# Antibody mutations at a helical site on holo-[acyl-carrier-protein] synthase

This site on holo-[acyl-carrier-protein] synthase from Paenibacillaceae poses a mixed chemical problem. A helix exposes alanine, leucine and valine beside a histidine and a tyrosine, with charged and amide side chains around the edges. A binder has to cover the nonpolar surface without stranding the polar groups away from water.

The binder is an antibody Fv. All structures and binding effects described here are computed, and none is measured.

Target sequence: MIIGIGLDVVEMERMARLLAGDTGRKFAERVLTAAELVHYAGMQPRRAVEFAAGRFAAKEAVVKAFGCGIGATVGFRDIELLPDPSGRPMCRLGADAWERLGLPEAGHSIHVAITHERKLAAATAIVETVNAG

Starting design: VH: EVQLQQSGPELVQPGASVKISCKTSGYTGTLQLIHWVKQSHGKSLEWIGGIVQALGAKSYKQSFKDKATLTVDKSSSTAYMELNSLTSEDSAVYYCATTSFEYWGQGTLVTVSA VL: DILLTQSPAILSVSPGERVSFSCRASQSINDDLHWFQQRINGSPRLLIEYASERASGIPSRFSGSGSGTDFTLTINSVESEDIADYYCQQTLVISYTFGSGTKLEIK

Folding the sequences together gives this model.
Amino acid sequence: MIIGIGLDVVEMERMARLLAGDTGRKFAERVLTAAELVHYAGMQPRRAVEFAAGRFAAKEAVVKAFGCGIGATVGFRDIELLPDPSGRPMCRLGADAWERLGLPEAGHSIHVAITHERKLAAATAIVETVNAG
Amino acid sequence: EVQLQQSGPELVQPGASVKISCKTSGYTGTLQLIHWVKQSHGKSLEWIGGIVQALGAKSYKQSFKDKATLTVDKSSSTAYMELNSLTSEDSAVYYCATTSFEYWGQGTLVTVSA
Amino acid sequence: DILLTQSPAILSVSPGERVSFSCRASQSINDDLHWFQQRINGSPRLLIEYASERASGIPSRFSGSGSGTDFTLTINSVESEDIADYYCQQTLVISYTFGSGTKLEIK
Repeated sequence: MIIGIGLDVVEMERMARLLAGDTGRKFAERVLTAAELVHYAGMQPRRAVEFAAGRFAAKEAVVKAFGCGIGATVGFRDIELLPDPSGRPMCRLGADAWERLGLPEAGHSIHVAITHERKLAAATAIVETVNAG
Repeated sequence: EVQLQQSGPELVQPGASVKISCKTSGYTGTLQLIHWVKQSHGKSLEWIGGIVQALGAKSYKQSFKDKATLTVDKSSSTAYMELNSLTSEDSAVYYCATTSFEYWGQGTLVTVSA
Repeated sequence: DILLTQSPAILSVSPGERVSFSCRASQSINDDLHWFQQRINGSPRLLIEYASERASGIPSRFSGSGSGTDFTLTINSVESEDIADYYCQQTLVISYTFGSGTKLEIK
């Protein structure tokens, strides 16, 4: 059963300006997990902007699907999006965030899709309950 | 010019630990990433993990999470990798490399004696 | 992990010949595929990044092509100094992976 859906869109030029400025390092630190940040740091600048924009949009979409915003219940770094073996973004939510949401991880599935064009990054998220078995 | 200087060869006994250093000079980027790579004799290269020197953020290949520990000393521009509980399978040359793998250290030979 | 399969394991060619190295990914990695050269007793040296972009200082006889799952490194006219092992690497997915390598020998 689907319990939520979220969508977010991020302007590439705005993201590029945020990352290029004096506070770009701090912005990346707030938004990206350690594993995401290692990956981000190794990218060429144009690819890094796409990655950061996609992850930002996806994390916003995830919290919208849960019916909340980025904040004390679910922060940016509670959400980790890394490719699965098929290359699709796999979303993992930290155990403490599941606890603060009052939801069991084992009974839920988070699905995320990310796309980007020259001007925009967009992401959608679906949260559903799953039956054991 | 960017240079990575690694510590010298290590001959160690099984069960011991070893700590390899990688000192960077000539790098001017804001987010310096140091990768660590293993190469066993006659075999391919295996990514161990990476650490963002300015931030200390790090990520490991799953098979190395309990084997390797990455750290940095920002004041000396030196990254470190510690390998624990050494076995003969850990005998290899270990490299450090920069951000896009564009510069590599000379390698550090670790030999775990029987 | 993304498996990178390199073939053949050994290439044996004469000086001046054109040679191609194959790298096949177990899933699409877009163009996040890089090529390295390693001479005997040497460190790896970046040749090609993002499938086709020659790294700084790399001779024009080296070129790369491909996207998705199938990638090729080409040396247009092999020189004796090109004797080495050649590796491909993907950086689309953490953990990063390297191919098994192809050894280039000169007859």

Numbering runs sequentially along each chain rather than by an antibody scheme. Binder residues are marked heavy or light, and all others belong to the target. Each mutant is made from, and compared with, the best design so far, called the working design.

## Heavy T30→P, L31→Q, K58→Q and light Y96→F

Heavy L31 rests against Y40, and light Y96 both lies against and hydrogen-bonds to H39. Heavy T30 only grazes R25, as heavy K58 does A34, A35 and V38.

Against the working design, this mutant loses heavily on predicted affinity. It cannot be placed reliably, so its contacts are unknown. Removing the hydroxyl that bonds to H39, or putting an amide where leucine covered Y40, could be responsible.

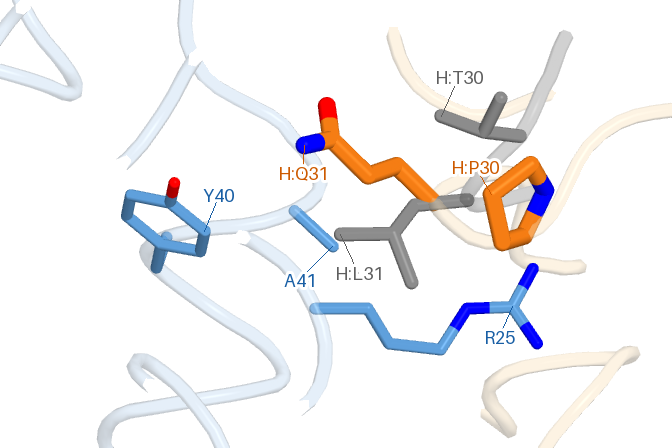
Heavy L31→Q and T30→P, laid onto the earlier pose near R25, Y40 and A41, with old side chains gray, new ones orange and target residues blue. Only one of the repeated predictions is pictured each time, with dashes for its possible hydrogen bonds; only those that persist from model to model count as bonds in the text.

## Heavy L55→K and light Q27→Y

Heavy L55 contacts E29 and L37. Light Q27 touches S86 and hydrogen-bonds to the backbone of P85 and S86.

There is reason to expect that the pair makes binding neither stronger nor weaker, and it is not kept. The lysine retains only E29, while the tyrosine lies against P85 and S86 without the hydrogen bonds. Light I94 gains V38 and heavy A57 loses L37, so the trades may roughly cancel.

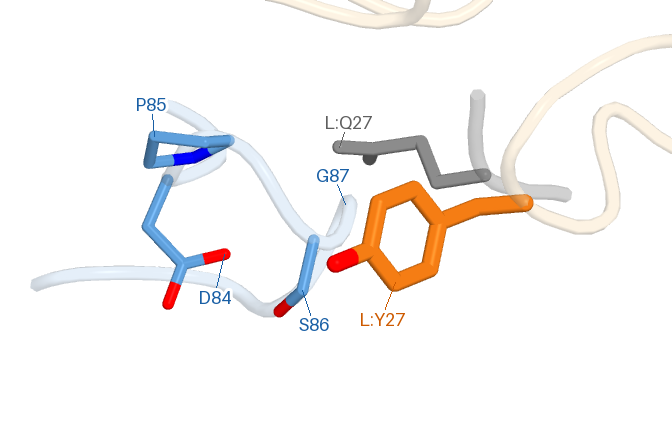
Light Q27→Y beside target D84, P85, S86 and G87.

## Heavy K58→I and light V93→T

Heavy K58 skims A34, A35 and V38, and light V93 sits against P83.

In the prediction, these mutations neither help nor hurt binding, so the working design stands. The isoleucine remains marginal, and threonine, shaped much like valine, keeps the P83 contact, which probably explains the tie.

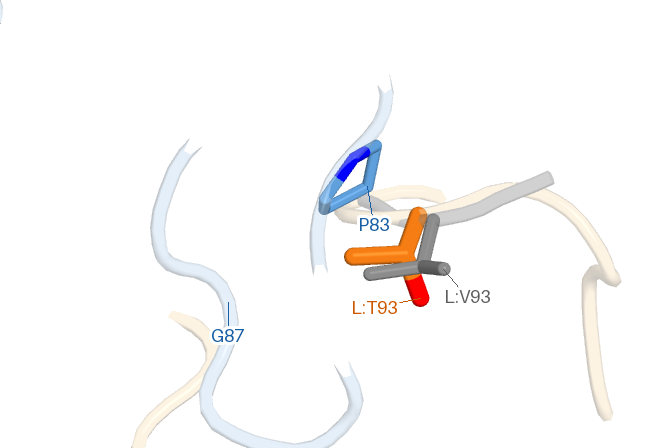
Light V93→T beside target P83 and G87.

## Heavy T30→V and T99→Q

Both threonines make only glancing contact, heavy T30 with R25 and heavy T99 with A41 and G42.

The pair is a predicted gain for binding and is carried forward. The valine settles against R25, while the glutamine stays peripheral. Light I94 picks up V38, and light Q27 no longer rests on S86. Trading a hydroxyl for a methyl may suit arginine's aliphatic stem, though neither mutation is tested alone.

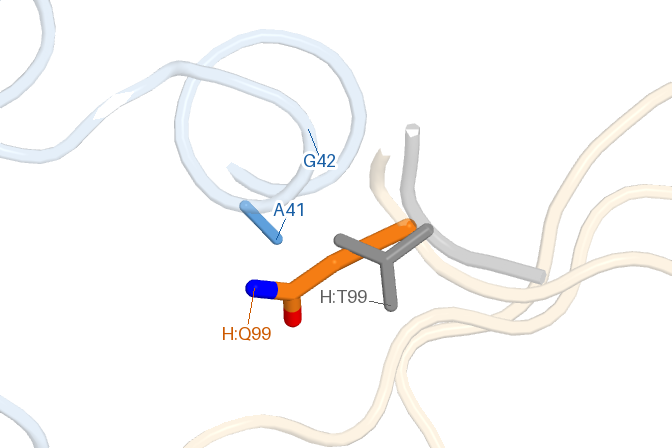
Heavy T99→Q beside target A41 and G42.

## Heavy S59→I and light V93→S

Heavy S59 fits against A35 and V38. Light V93 now only brushes P83, D84 and P85.

This mutant is predicted to bind far more weakly than the working design. The isoleucine keeps both partners, and the serine still grazes P83. Heavy A57 loses A34, but heavy V52 gains L37 and light E49 bonds to Q44. These contacts do not explain so large a drop.

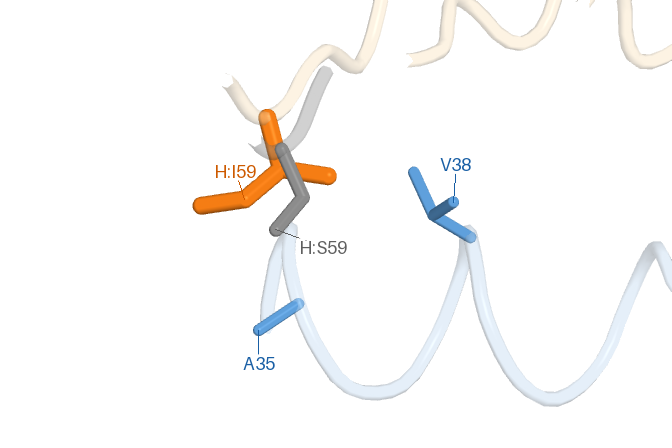
Heavy S59→I beside target A35 and V38.

## Heavy G50→Q and S59→Y

These small residues both face V38, with heavy G50 just reaching it and heavy S59 also contacting A35.

Against the working design, the mutant loses by a wide margin on computed affinity. The glutamine bonds to the G42 backbone, but the tyrosine finds no lasting partner and the antibody shifts. Heavy V52 moves from V38 to A41, and heavy L33 from A41 to G42. The added bulk seems to displace the heavy chain along the helix.

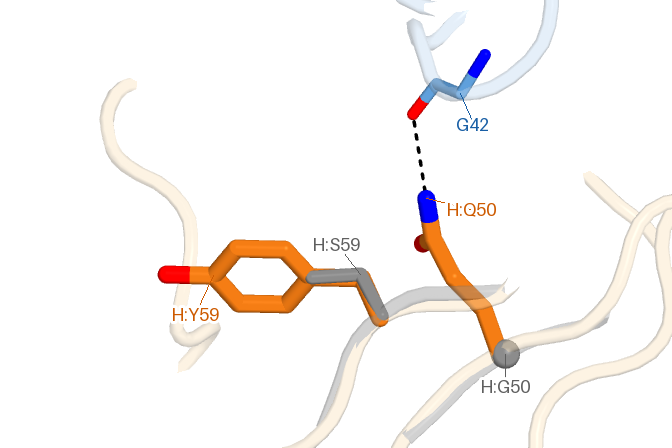
Heavy S59→Y and G50→Q with target G42, the old binder laid onto the new pose.

## Heavy L31→F, V52→F, L55→N and Q99→W

Heavy L31 covers Y40 and A41, heavy V52 meets V38, and heavy L55 spans R25, E29 and L37. Heavy Q99 skims A41 and G42.

There is reason to expect that these mutations make binding much weaker. No dependable pose emerges. Three new aromatic side chains may be more than the space against the helix can hold.

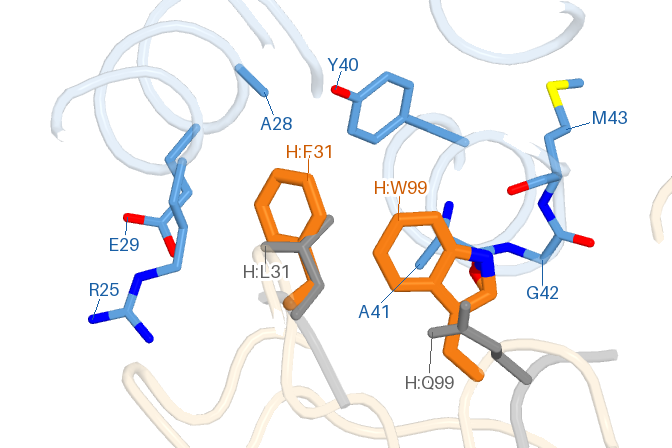
Heavy L31→F and Q99→W with target residues including R25, Y40, A41 and G42.

## Light T91→S and Y96→T

Both positions face H39. Light T91 grazes it, whereas light Y96 supplies ring contact and a hydrogen bond.

In the model, this pair hurts binding badly. The serine still grazes H39, but the threonine makes no lasting contact, and heavy L55 loses L37. New contacts from light Q27 to S86 and light E49 to Q44 do not compensate. The likeliest cause is that threonine, despite its hydroxyl, lacks tyrosine's reach and ring.

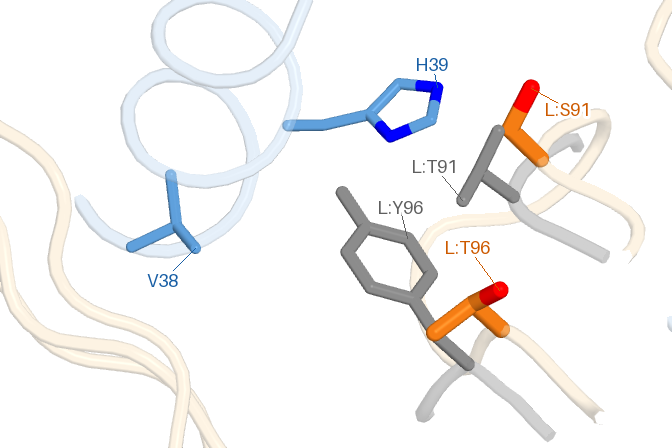
Light Y96→T and T91→S beside target V38 and H39.

## Heavy L33→F, V52→I, K58→E and S59→K

All four positions meet V38, heavy K58 only faintly. Heavy L33 also contacts A41, and heavy S59 contacts A35.

The set is a large predicted loss for binding. The pose shifts, with the phenylalanine leaving V38 to lie on A41 and G42, the isoleucine spreading over L37, V38 and A41, and the lysine giving up A35. The glutamate stays marginal. Heavy Q99 gains a bond to the A41 backbone, but heavy A57 loses A34 and L37. Larger side chains again appear to unseat the helix.

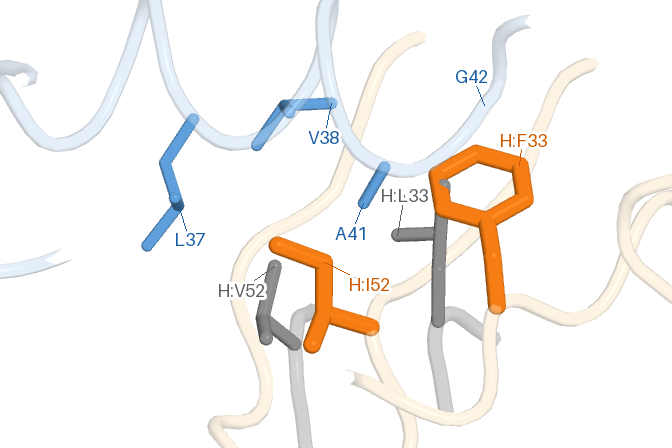
Heavy L33→F and V52→I beside target L37, V38, A41 and G42.

## Heavy S59→G and light Y50→R, L92→F, Y96→E

Heavy S59 touches A35 and V38, and light Y50 lies along Q44 and R47. Light L92 bonds to H39 through its own backbone, and light Y96 does so through its side chain.

This mutant is expected to bind far more weakly than the working design, and its placement is uncertain. Plausible causes are the removal of both tyrosine rings and a new positive charge near R47.

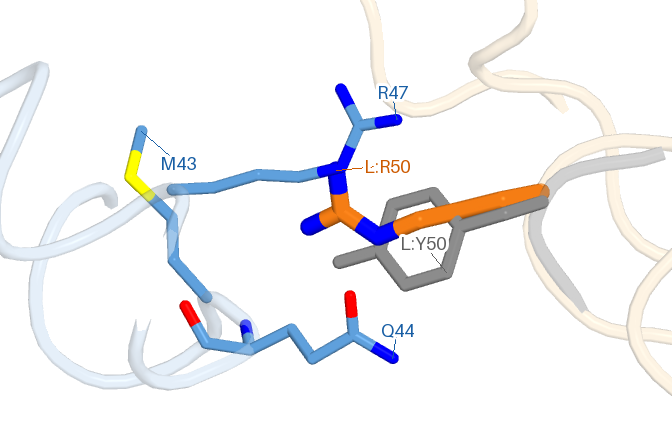
Light Y50→R, laid onto the earlier pose near target M43, Q44 and R47.

## Heavy G50→S and light D31→E, Y50→F, L92→D

Heavy G50 brushes V38. Light D31 forms a salt bridge with R47, light Y50 contacts Q44 and R47, and the backbone of light L92 bonds to H39.

Against the working design, this mutant loses severely on predicted affinity. Without a trustworthy pose, contacts cannot say why. The longer acid might misalign the salt bridge, or the new aspartate might be costly to shield from water.

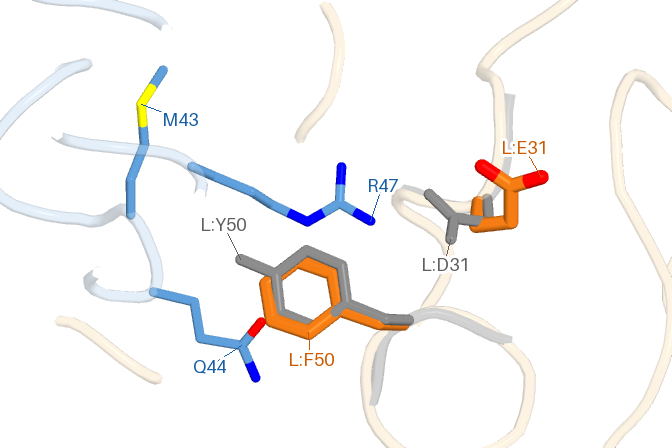
Light Y50→F and D31→E, laid onto the earlier pose near target M43, Q44 and R47.

## Heavy L31→R and light S28→K, I94→L, Y96→V

Heavy L31 covers Y40 and A41, light I94 touches V38, and light Y96 holds H39. Light S28 has no regular partner.

There is reason to expect much weaker binding from this set. The model settles on no clear pose. Arginine brings charge to a nonpolar contact and valine cannot replace tyrosine's hydrogen bond, so either could contribute.

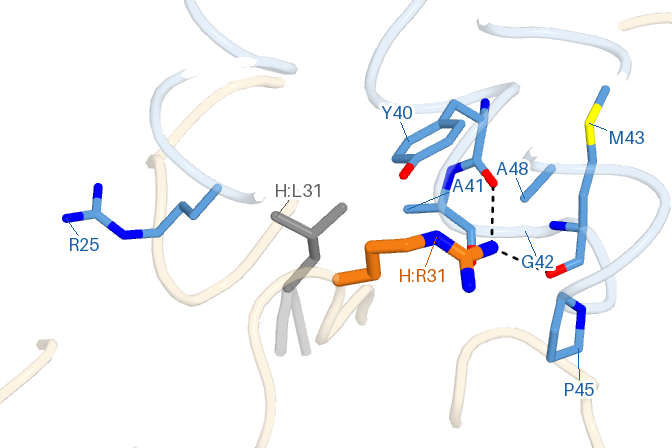
Heavy L31→R with target residues including R25, Y40 and A41.

## Light D32→V and E53→Q

Light D32 forms a salt bridge with R47, and light E53 hydrogen-bonds to Q44.

In the prediction, the pair helps binding, and both mutations join the working design. The glutamine keeps the Q44 bond, while the valine only grazes R47. Light Q27 regains S86 and light I94 loses V38. The contacts alone do not explain the gain. With light D31 available to R47, shedding two acids may lower the cost of removing water from this surface.

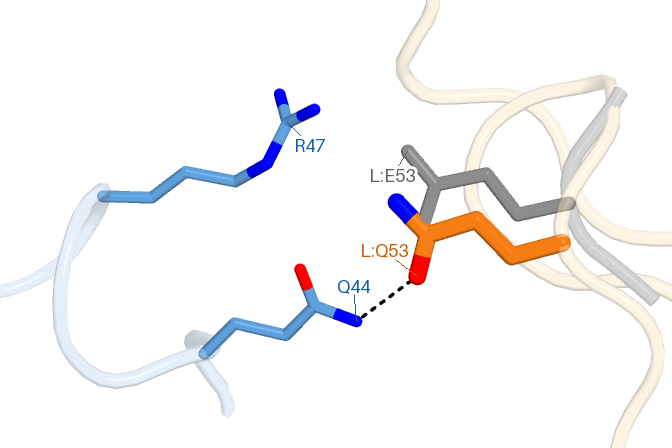
Light E53→Q beside target Q44 and R47.

## Light Y50→K and Y96→R

Light Y50 lies against Q44 and R47, and light Y96 contacts and hydrogen-bonds to H39.

Replacing both is a large loss for modelled binding. The lysine puts its positive charge close to R47, the arginine merely skims V38, H39 and G42, and light Q53 loses its bond to Q44. Charge repulsion probably compounds the loss of the aromatic contacts.

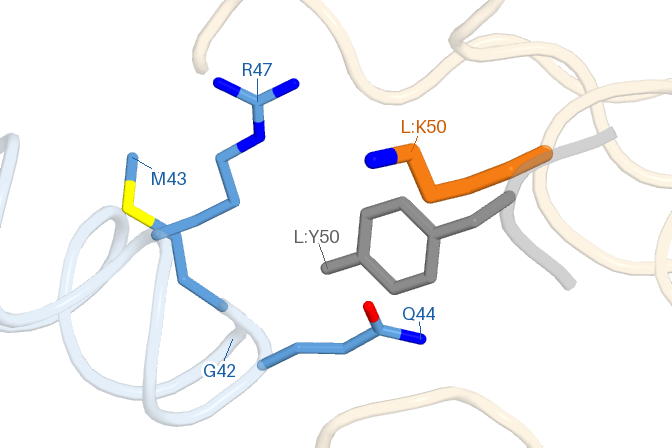
Light Y50→K beside target G42, M43, Q44 and R47.

## Heavy L55→A, Q99→N and light R54→S, I94→L

Heavy L55 spans R25, E29 and L37. Heavy Q99 brushes A41 and G42, light I94 brushes A35 and H39, and light R54 makes no consistent contact.

This mutant is predicted to bind more strongly than the working design and replaces it. The asparagine bonds to the A41 backbone and the leucine rests on A35, while the alanine keeps only E29 and the serine stays unengaged. Heavy L31 eases off A41, and light Q27 off S86. The new contacts may outweigh those lost, but no single mutation can be credited.

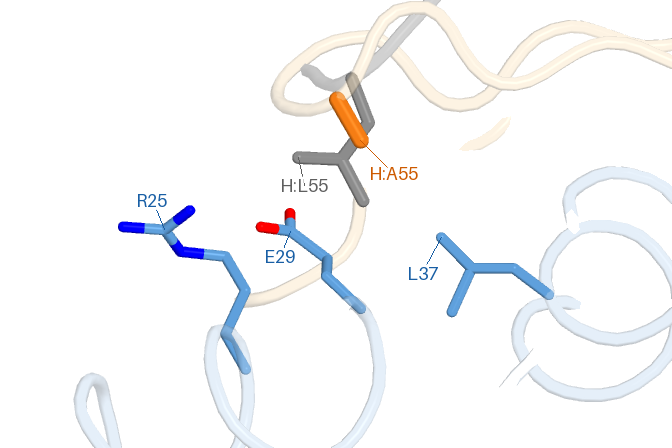
Heavy L55→A beside target R25, E29 and L37.

## Heavy A54→S, G56→E and light A55→I, L92→H

Heavy A54 touches R25, and light L92 makes its backbone bond to H39. Neither heavy G56 nor light A55 has a lasting target contact.

Against the working design, this mutant wins on predicted affinity, and all four mutations are kept. The serine hydrogen-bonds to E29, the histidine preserves the backbone bond, and the other two remain unengaged. Heavy L31 regains A41, light E49 bonds to Q44, and light Y50 bonds to the Q44 backbone. The added hydrogen bonds at both ends of the site plausibly account for the gain.

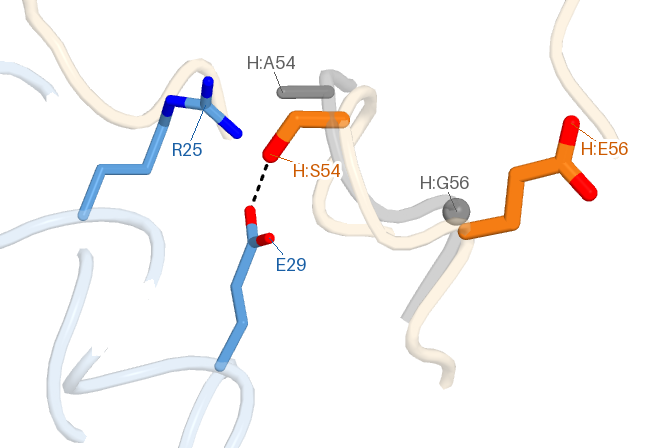
Heavy A54→S and G56→E with target R25 and E29.

## Heavy Q53→V, A55→S and light Q53→R, H92→F

Heavy Q53 has no regular partner, and heavy A55 touches E29. Light Q53 hydrogen-bonds to Q44, and the backbone of light H92 bonds to H39.

There is reason to expect that binding is about unchanged, so the working design stays. The valine is unengaged, the serine keeps E29, and the arginine lies against Q44 without the hydrogen bond. The phenylalanine retains the backbone bond. Heavy V30 gains G21 as heavy A57 loses L37, and these small exchanges seem to balance.

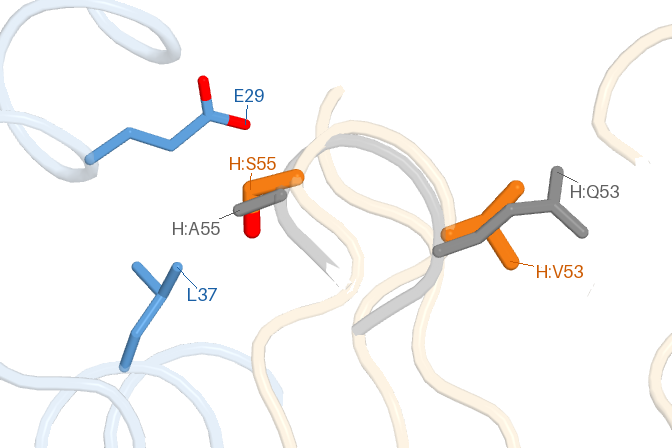
Heavy A55→S and Q53→V with target E29 and L37.

## The resulting design

The best design carries heavy T30→V, A54→S, L55→A, G56→E and T99→N (by way of glutamine), with light D32→V, E53→Q, R54→S, A55→I, L92→H and I94→L. It is predicted to bind far better than the starting design, and its interface is modelled with confidence.

Final design: VH: EVQLQQSGPELVQPGASVKISCKTSGYTGVLQLIHWVKQSHGKSLEWIGGIVQSAEAKSYKQSFKDKATLTVDKSSSTAYMELNSLTSEDSAVYYCATNSFEYWGQGTLVTVSA VL: DILLTQSPAILSVSPGERVSFSCRASQSINDVLHWFQQRINGSPRLLIEYASQSISGIPSRFSGSGSGTDFTLTINSVESEDIADYYCQQTHVLSYTFGSGTKLEIK

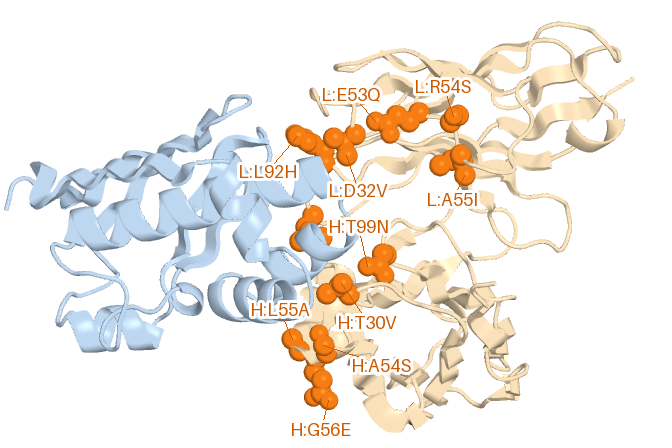
The whole final complex, with the target pale blue, the binder pale orange and side chains that differ from the start as orange spheres.

## What this target wants from a binder

The predictions favor compact, mostly aliphatic side chains along the helix from A34 to A41. Heavy L31 covers Y40, heavy L33 and V52 meet V38, heavy A57 lies on A34 and L37, and heavy S59 and light L94 reach A35. Every mutant that replaces heavy L31, G50, V52 or S59 fares far worse, although each carries other mutations too.

With the same caveat, they favor tyrosine at light 96 for H39 and at light 50 for Q44 and R47. Light D31 supplies the salt bridge to R47, while neutral residues at light 32 and 53 are preferred as a pair. Light 92 bonds through its backbone and accepts leucine, histidine or phenylalanine. Around the rim, the favored design uses short side chains, with heavy V30 against R25, heavy S54 bonding to E29 and heavy N99 bonding to the A41 backbone.

The predictions argue against adding bulk around V38, placing a positive charge at light 50 beside R47, and giving up either tyrosine.